# An antibody Fv against a YolD-like protein

Our starting design was an antibody Fv, a pair of heavy-chain and light-chain variable domains, set against a YolD-like protein from Cytophagales.

The target, possibly one domain of the full protein: MKTVEKIEKEQIKQLKFCRKEVLADKDARKKRDFDLMRAQALGNLLKNKVSITFETADEKVYQVQTTIWAVGSEFVCLKSDISIPINSIIEIE

The starting design: VH: EVQLQQSGAELVRPGALVKLSCKASGFTDTNYSIHWVKQRPEQGLEWIGWINAYEGIIIYDPRFRGKASITADTSSNTAYLQLSSLTSEDAAVYYCATDNSDSSTPLYYWGQGTTLTVSA VL: DIQMTQSPSSLFASLGGKVTITCKASQDVGKELAWFQHKPGKGPRLLIHYASRLAPGIPSRFSGSGSGRDYSFSISNLEPEDIATYYCLQSDAGITFGGGTKLEIK

Computed backbone of the complex, before any changes:
């Protein structure tokens, strides 16, 4: 999947996610984890917006500009009722 | 259909600890989240924090770190707000609230509020 | 922290009249802005969300507008039941309420 569609955070609720890990490369997964930790430390405290690129169950790729409310063990929370599974995230900028 | 039932009024002494509860019913399911809000007549509404009961993720407003502790019991659909080292500044009405996910409306459902009085 | 500056802090208005309340955020909140009505003895009531969308069951005499950092809320055809304190709320990064506007009708 190479086309990236920009999406508003409210539209994410309508999307379906699968449980498959989208990054095959272990070094890419480590970079994603590091970027999430850094975004959490800067995003909520400094109110910085980040760009999150992610894949849905139908293999479409989306990008959202948003703050991050929290990073859990399996999910990234963008607001009180909107979350993205970590294993669906391709990149955080 | 969604209803939030809060625990009853509390009268406590300075320095004490209190635990307030908010029981939810009528949910269609999962990703249930509860906000806690403090209301003082002269200071208005203040957001305390939020818990995602399914993930156990908790966020506090910086003004309430060290004062408030938010927890939840997903088996009983109950969220809790614990307040420590109580002072007169903590005397307030405390609300729980949740979103209406079907219409994407934030803080749509509110509990009836719990009055906390702190007296020497 | 996002600061929400709500103006004015209080208003007096006449029945059938119109009032406008404003909120300014310290940063762009991307229309993640809501308006609440709060009456003594009751929980807050959501009126407007996403800057301009009416919540379910809210009459169209309530309206909201704005983007970026600057938001407005209006009530037209004021009724006695509109006596309340009104709050804006941002939900882009955490939750911050504005300081509130107490509306009295004479």
């Amino acid at each position: 999947m190479k086309t990236v569609e920009k999406i508003e955070k409210e539209q994410i609720k309508q999307l379906k996610f699968c449980r498959k890990e989208v990054l095959a490369d272990k070094d890419a997964r480590k970079k994603r984890d590091f970027d999430l930790m850094r975004a959490q430390a800067l995003g909520n405290l400094l109110k910085n917006k980040v760009s999150i690129t992610f894949e849905t169950a139908d293999e479409k790729v989306y990008q959202v500009q948003t703050t991050i409310w929290a990073v859990g063990s399996e999910f990234v929370c963008l607001k009180s009722d909107i979350s993205i599974p970590i294993n669906s995230i391709i990149e955080i900028e | 259909e969604v209803q939030l039932q809060q625990s009853g009024a509390e009268l406590v002494r300075p320095g004490a600890l209190v635990k307030l509860s908010c029981k939810a019913s009528g949910f269609t399911d999962t990703n249930y989240s509860i906000h806690w809000v403090k209301q003082r007549p002269e200071q208005g509404l203040e957001w305390i924090g939020w818990i995602n009961a399914y993930e156990g993720i908790i966020i506090y407003d910086p003004r309430f770190r060290g004062k408030a502790s938010i927890t939840a019991d997903t088996s009983s659909n109950t969220a809790y707000l614990q307040l420590s080292s109580l002072t007169s500044e903590d005397a307030a009405v405390y609300y729980c609230a949740t979103d209406n996910s079907d219409s994407s409306t934030p803080l749509y459902y509110w509990g009836q509020g719990t009055t906390l009085t702190v007296s020497a | 922290d996002i600061q929400m500056t709500q103006s004015p802090s209080s208003l007096f208005a006449s029945l059938g009249g119109k009032v406008t309340i404003t909120c300014k955020a310290s940063q762009d909140v991307g229309k993640e802005l809501a308006w609440f009505q709060h009456k003594p003895g009751k929980g807050p009531r959501l009126l407007i969300h996403y800057a301009s969308r009416l919540a379910p069951g809210i009459p169209s005499r309530f309206s909201g507008s704005g983007s970026g950092r600057d938001y407005s809320f209006s009530i037209s055809n004021l009724e006695p039941e509109d006596i309340a304190t009104y709050y804006c709320l941002q939900s882009d990064a955490g939750i911050t309420f504005g300081g509130g506007t107490k509306l009295e009708i004479k």

Numbering runs sequentially along each chain and follows no antibody scheme. All the structures and binding effects here were computed, and none was measured in a laboratory.

The heavy chain laid CDR-H2 across the target's strands, around Trp69, Phe75 and Cys77, while CDR-H3 reached the loop holding target Ser80 and Asp81. The light chain also touched target Trp69, but mostly faced charged residues: Lys9 and Glu10 on a helix, Lys47 and Lys49 on a loop, and Lys79 on a strand. Each round was built on the current lead, the best design up to that point, and compared with it.

## CDR-H2 and CDR-L3 along the strands

Round 1 introduced heavy-chain Ile59→His, and what we got was a predicted decline in binding. The isoleucine had rested against target Trp69 and Ala70, whereas the histidine could not be placed with confidence. A polar ring may suit this greasy spot poorly, though that remains a guess. Isoleucine stayed.

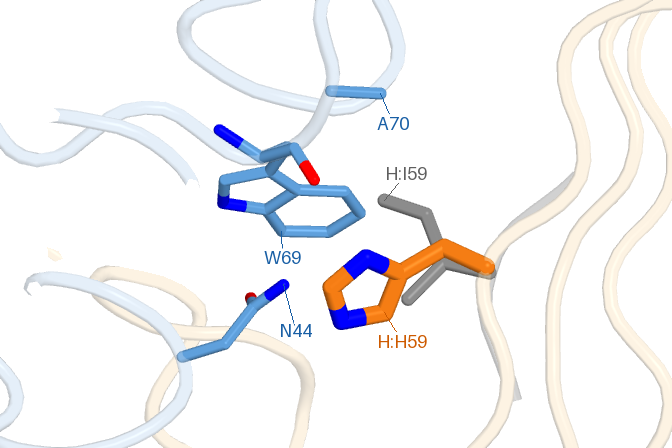
Heavy-chain Ile59→His beside target Trp69 and Ala70, with the old side chain gray, the new one orange and target residues blue. Here and below, any dashes link polar atoms that lie close in one sampled model; the description keeps to bonds found in a majority of the models.

In round 2, heavy-chain Ile57→His + light-chain Ala93→Asp left predicted engagement comparable to the current lead's. The histidine traded isoleucine's contact with target Gly72 for Ala70, Phe75 and Cys77. The aspartate, like the alanine before it, only grazed target Thr67 and Trp69. Either both changes were neutral or they cancelled, and neither was kept.

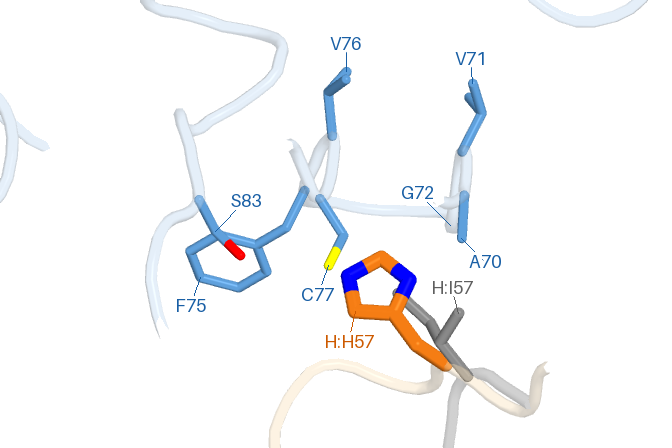
Heavy-chain Ile57→His near target Ala70, Gly72, Phe75 and Cys77.

Carrying light-chain Ser91→Asp + Ala93→His, the round 3 design was predicted to bind far better. Both original side chains had hardly reached the target. Now the aspartate formed a salt bridge with target Lys79, while the histidine lay against target Lys47 and Thr67 and hydrogen-bonded to the Ile68 backbone. Charge pairing and a fuller fit probably helped, but we could not divide the credit. This became the current lead.

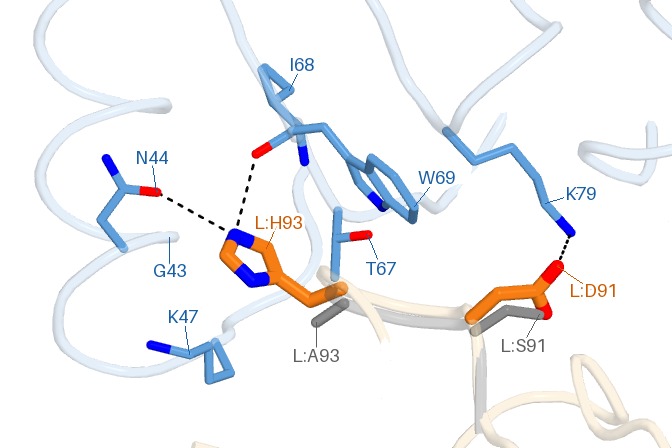
Light-chain Ser91→Asp + Ala93→His among target Lys47, Thr67, Ile68, Trp69 and Lys79.

Round 4 brought in heavy-chain Glu55→His, and the result was weaker predicted binding. The histidine preserved glutamate's packing against target Phe75 and made a hydrogen bond to target Ser83, so the contacts did not explain the decline. Glutamate remained.

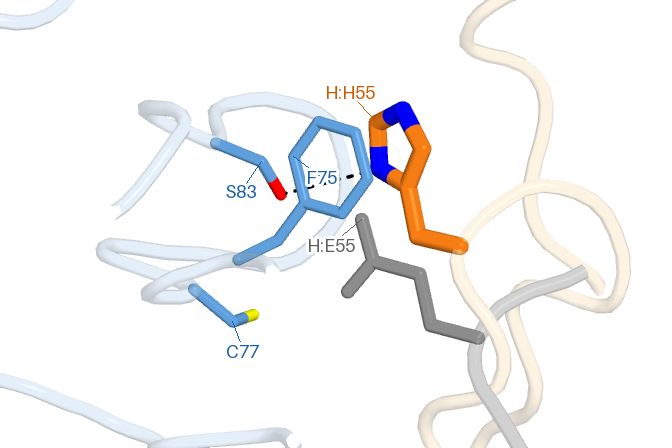
Heavy-chain Glu55→His next to target Phe75 and Ser83.

The computed effect of heavy-chain Ile57→Phe, in round 5, was improved engagement. Where isoleucine had leaned on target Gly72, phenylalanine spread across Ala70, Gly72, Phe75 and Cys77. A broad, nonpolar ring seemed well matched to this patch of small and hydrophobic residues, and it joined the current lead.

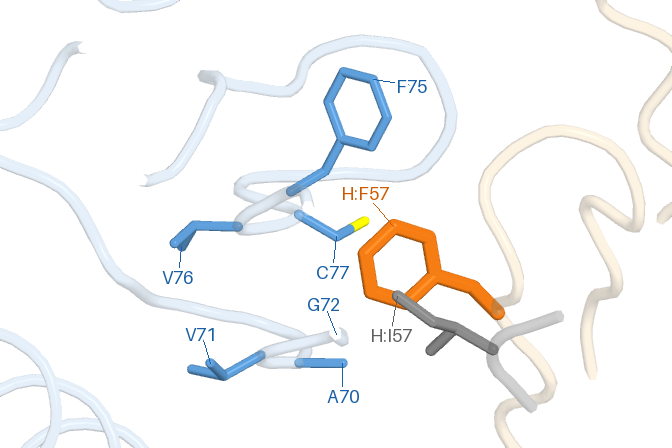
Heavy-chain Ile57→Phe over target Ala70, Gly72, Phe75 and Cys77.

## The heavy-chain loops and the Lys79–Asp81 stretch

With heavy-chain Ser101→Asp, the round 6 design was expected to bind like the current lead. Serine had hydrogen-bonded to target Asp81. Aspartate gained a salt bridge to target Lys13 but put its negative charge close to Asp81, and light-chain Glu32 lost its hold on target Lys9. The gains and costs may have balanced, and we carried serine forward.

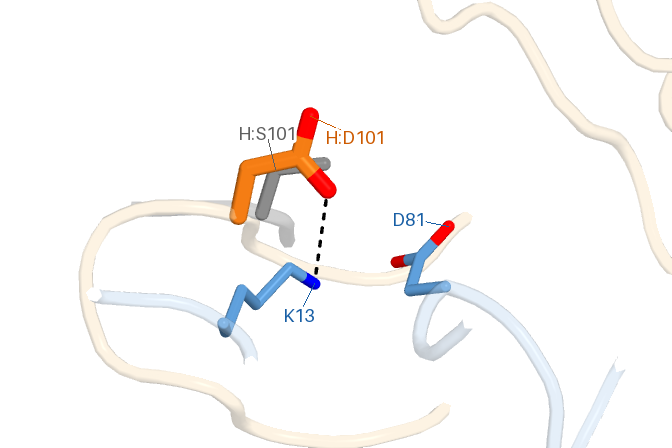
Heavy-chain Ser101→Asp with target Lys13 and Asp81.

Round 7 introduced heavy-chain Glu55→Lys + light-chain Asp91→Tyr, and predicted binding fell sharply. The lysine met target Phe75 and Ser83 just as glutamate did in the current lead. The tyrosine, however, gave up the salt bridge to target Lys79 and only brushed the surface, and light-chain Asp92 lost its bridge to target Lys49. Those losses were plausible causes, although the charge reversal on the heavy chain could also have mattered. Both changes were dropped.

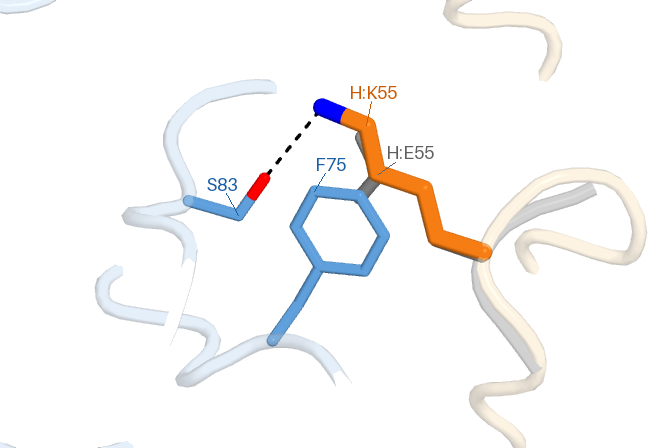
Heavy-chain Glu55→Lys beside target Phe75 and Ser83.

In round 8, heavy-chain Ser101→Gly had no clear effect on modelled engagement. Glycine gave up the hydrogen bond to target Asp81, while heavy-chain Phe57 picked up contact with target Val76. With aspartate also tolerated here, serine's bond looked dispensable, but the current lead stood.

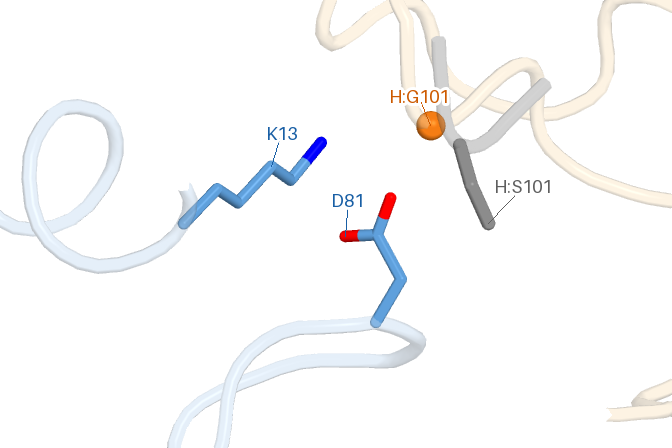
Heavy-chain Ser101→Gly near target Lys13 and Asp81.

Carrying heavy-chain Phe57→Tyr + light-chain Asp91→Asn, the round 9 design was predicted to bind far worse. Tyrosine exchanged packing on target Phe75 for hydrogen bonds to the backbone of Gly72 and Phe75. Asparagine, similar to aspartate in size but uncharged, lost the salt bridge to target Lys79. That hinted that the charge mattered, though tyrosine's share was unknown. Neither change survived.

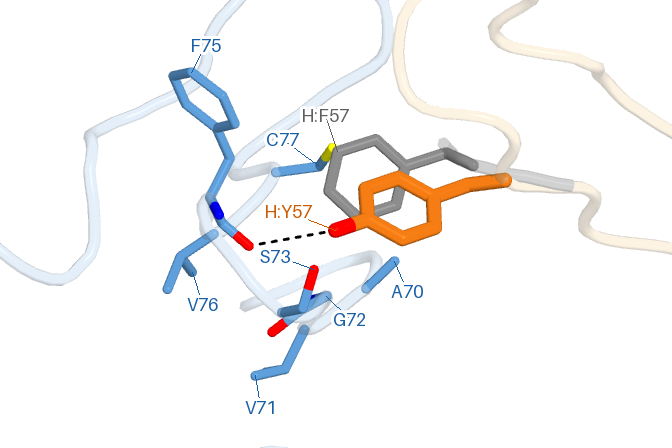
Heavy-chain Phe57→Tyr against target Ala70, Gly72, Phe75 and Cys77.

Round 10 put in heavy-chain Asp99→Gln and gave no real shift in predicted binding. Glutamine still packed against target Asp81 and removed the like-charge pairing there, but it lost the hydrogen bond to target Ser80. Relief of repulsion may have offset the missing bond. Aspartate stayed.

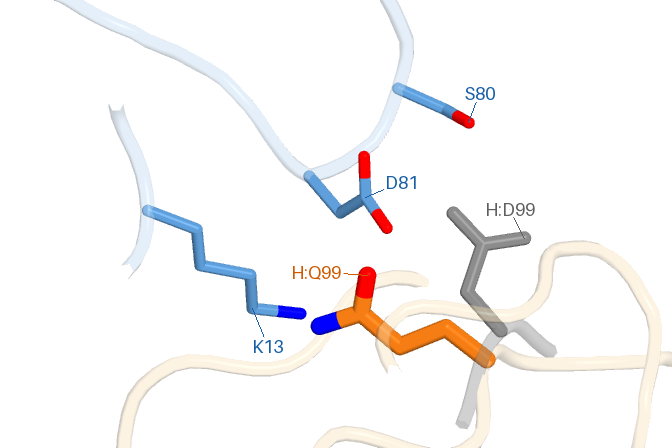
Heavy-chain Asp99→Gln beside target Ser80 and Asp81.

## CDR-L1 and the CDR-H2 patch

Light-chain Glu32→Asp, in round 11, left computed engagement about where it was. The shorter acid no longer packed against target Lys9, but it kept the salt bridges to Lys9 and Lys79 and still sat near the like-charged Glu10. With the charge pattern intact, length apparently mattered little, and glutamate was retained.

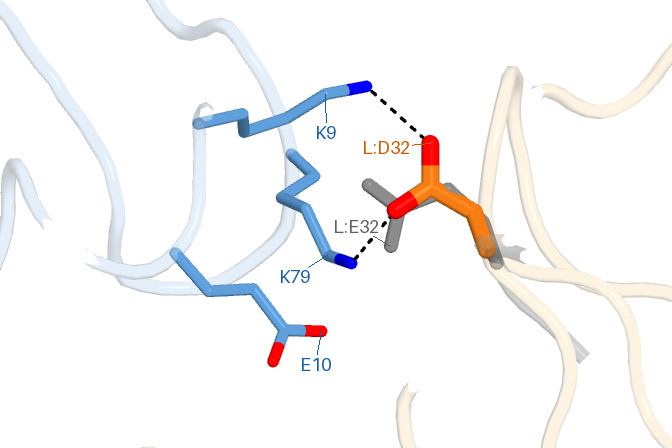
Light-chain Glu32→Asp among target Lys9, Glu10 and Lys79.

With heavy-chain Glu55→Phe, the round 12 design was expected to bind worse. The ring touched target Phe75 and Ser83 but could not replace glutamate's hydrogen bond to the serine. Yet histidine had made that bond and still fallen short. Something else about glutamate, perhaps its charge or flexibility, seemed to be favored, and it stayed.

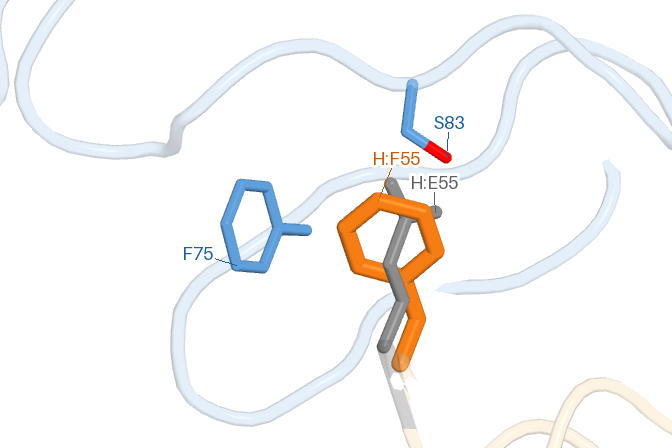
Heavy-chain Glu55→Phe next to target Phe75 and Ser83.

Round 13 introduced heavy-chain Phe57→His, and predicted binding declined. The smaller, more polar ring held on to target Phe75 and Cys77 but let go of Ala70 and Gly72. As in round 5, covering the whole patch with nonpolar surface appeared to count, so phenylalanine remained.

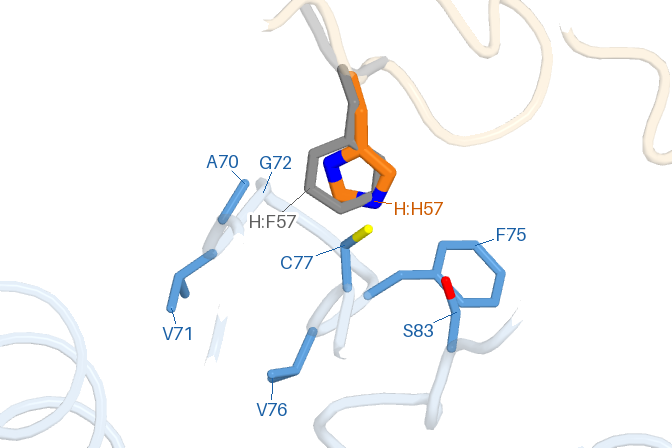
Heavy-chain Phe57→His over target Ala70, Gly72, Phe75 and Cys77.

The modelled effect of heavy-chain Phe57→Ile + light-chain Asp91→Gly, in round 14, was greatly reduced engagement. Isoleucine packed only against target Cys77, and glycine could not bridge to target Lys79. Light-chain Gln27 and His93 also lost their hydrogen bonds to the target backbone. The drop exceeded what phenylalanine had gained in round 5, suggesting that losing the aspartate hurt too. Both changes were discarded.

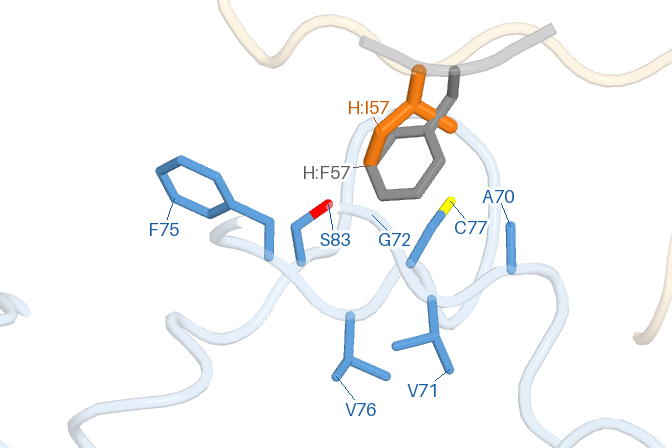
Heavy-chain Phe57→Ile near target Ala70, Gly72, Phe75 and Cys77.

## Around Trp69 and the target's N-terminal helix

Carrying light-chain Ile95→Arg, the round 15 design was predicted to bind worse. Arginine packed on target Trp69 as isoleucine had. Elsewhere, heavy-chain His35 gained a hydrogen bond to target Ser80, and light-chain Gln27 lost its bond to the target Lys47 backbone. The contacts gave no clear answer, but burying a charge without a partner could have been costly. Isoleucine stayed.

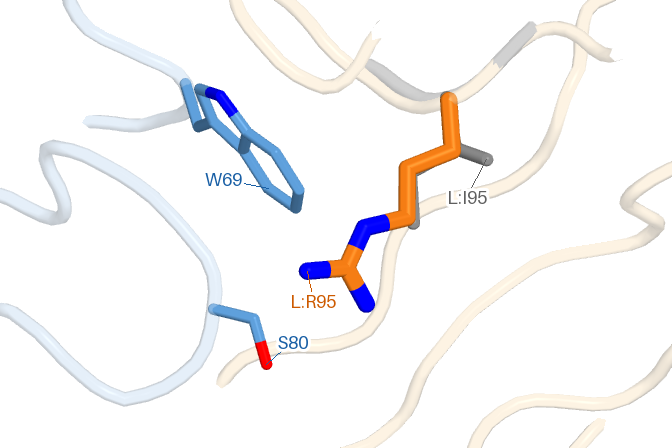
Light-chain Ile95→Arg with target Trp69 and Ser80.

Round 16 brought heavy-chain Ser104→Tyr + light-chain Asp92→His, with little movement in predicted binding. Serine had scarcely touched target Lys13, whereas tyrosine reached target Glu10 and hydrogen-bonded to Gln14. The histidine surrendered aspartate's salt bridges to target Lys9 and Lys49, but packed against Lys49 and Thr67 and bonded to the Lys47 backbone. Its own backbone still bonded to target Thr67 and Trp69. New contacts may have compensated for old ones, and the current lead was unchanged.

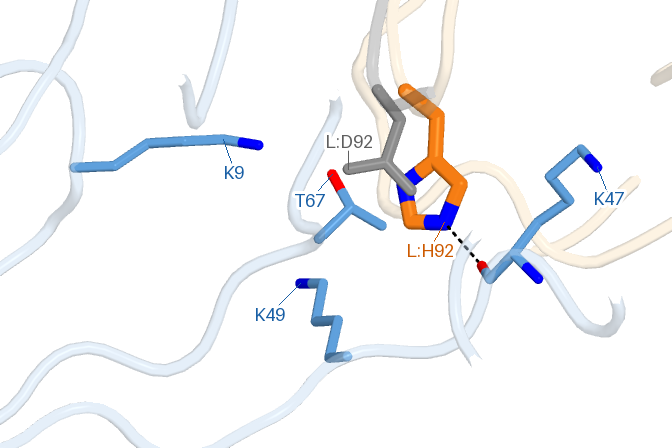
Light-chain Asp92→His among target Lys9, Lys47, Lys49 and Thr67.

In round 17, light-chain Tyr50→Arg + Ile95→Met improved computed engagement. Tyrosine had simply packed against target Glu10, and arginine added a salt bridge to that packing. Methionine kept isoleucine's nonpolar contact with target Trp69. The new charge pair was an attractive explanation, but neither change was tested alone. Both were kept.

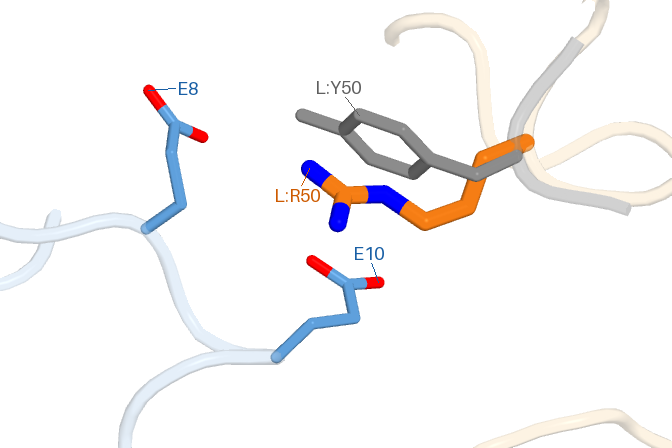
Light-chain Tyr50→Arg beside target Glu8 and Glu10.

## The whole interface

The round 17 design was the best overall. It carried heavy-chain Ile57→Phe and light-chain Tyr50→Arg + Ser91→Asp + Ala93→His + Ile95→Met. Its interface was modelled with confidence, and it was predicted to bind far better than the starting design.

Its sequence: VH: EVQLQQSGAELVRPGALVKLSCKASGFTDTNYSIHWVKQRPEQGLEWIGWINAYEGFIIYDPRFRGKASITADTSSNTAYLQLSSLTSEDAAVYYCATDNSDSSTPLYYWGQGTTLTVSA VL: DIQMTQSPSSLFASLGGKVTITCKASQDVGKELAWFQHKPGKGPRLLIHRASRLAPGIPSRFSGSGSGRDYSFSISNLEPEDIATYYCLQDDHGMTFGGGTKLEIK

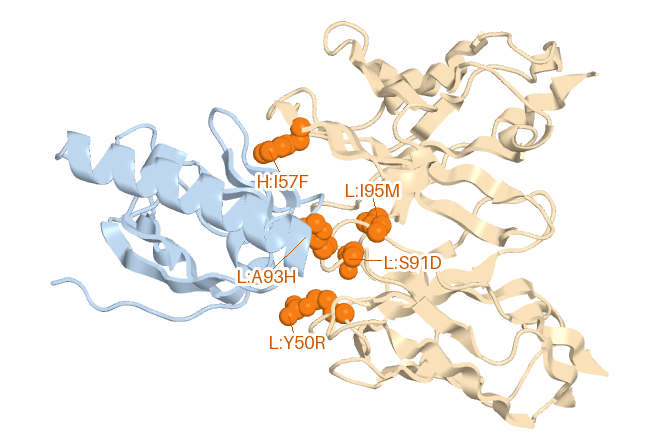
The final complex, with the target pale blue, the binder pale orange and side chains that differ from the start as orange spheres.

So what did this target want? On its strands, the predictions favored nonpolar cover. The clearest case was phenylalanine at heavy-chain 57, spanning target Ala70, Gly72, Phe75, Val76 and Cys77. Target Trp69 was best served by isoleucine at heavy-chain 59 and an uncharged, hydrophobic residue at light-chain 95. At the edge of that patch, glutamate was preferred at heavy-chain 55.

On the charged side, the predictions favored aspartate at light-chain 91 facing target Lys79, histidine at light-chain 93 against target Lys47 and the Ile68 backbone, and arginine at light-chain 50 facing target Glu10, though each was judged only alongside another change. Light-chain 92 supplied backbone hydrogen bonds to target Thr67 and Trp69 with either side chain tried. Heavy-chain 99 and 101 tolerated the changes made there, and light-chain 32 accepted either acid.

The predictions argued against histidine at heavy-chain 57 or 59, replacing heavy-chain Glu55, and arginine at light-chain 95. Above all, they favored keeping the acid opposite target Lys79: every design that gave up light-chain Asp91, always with a second change, was predicted to bind far worse.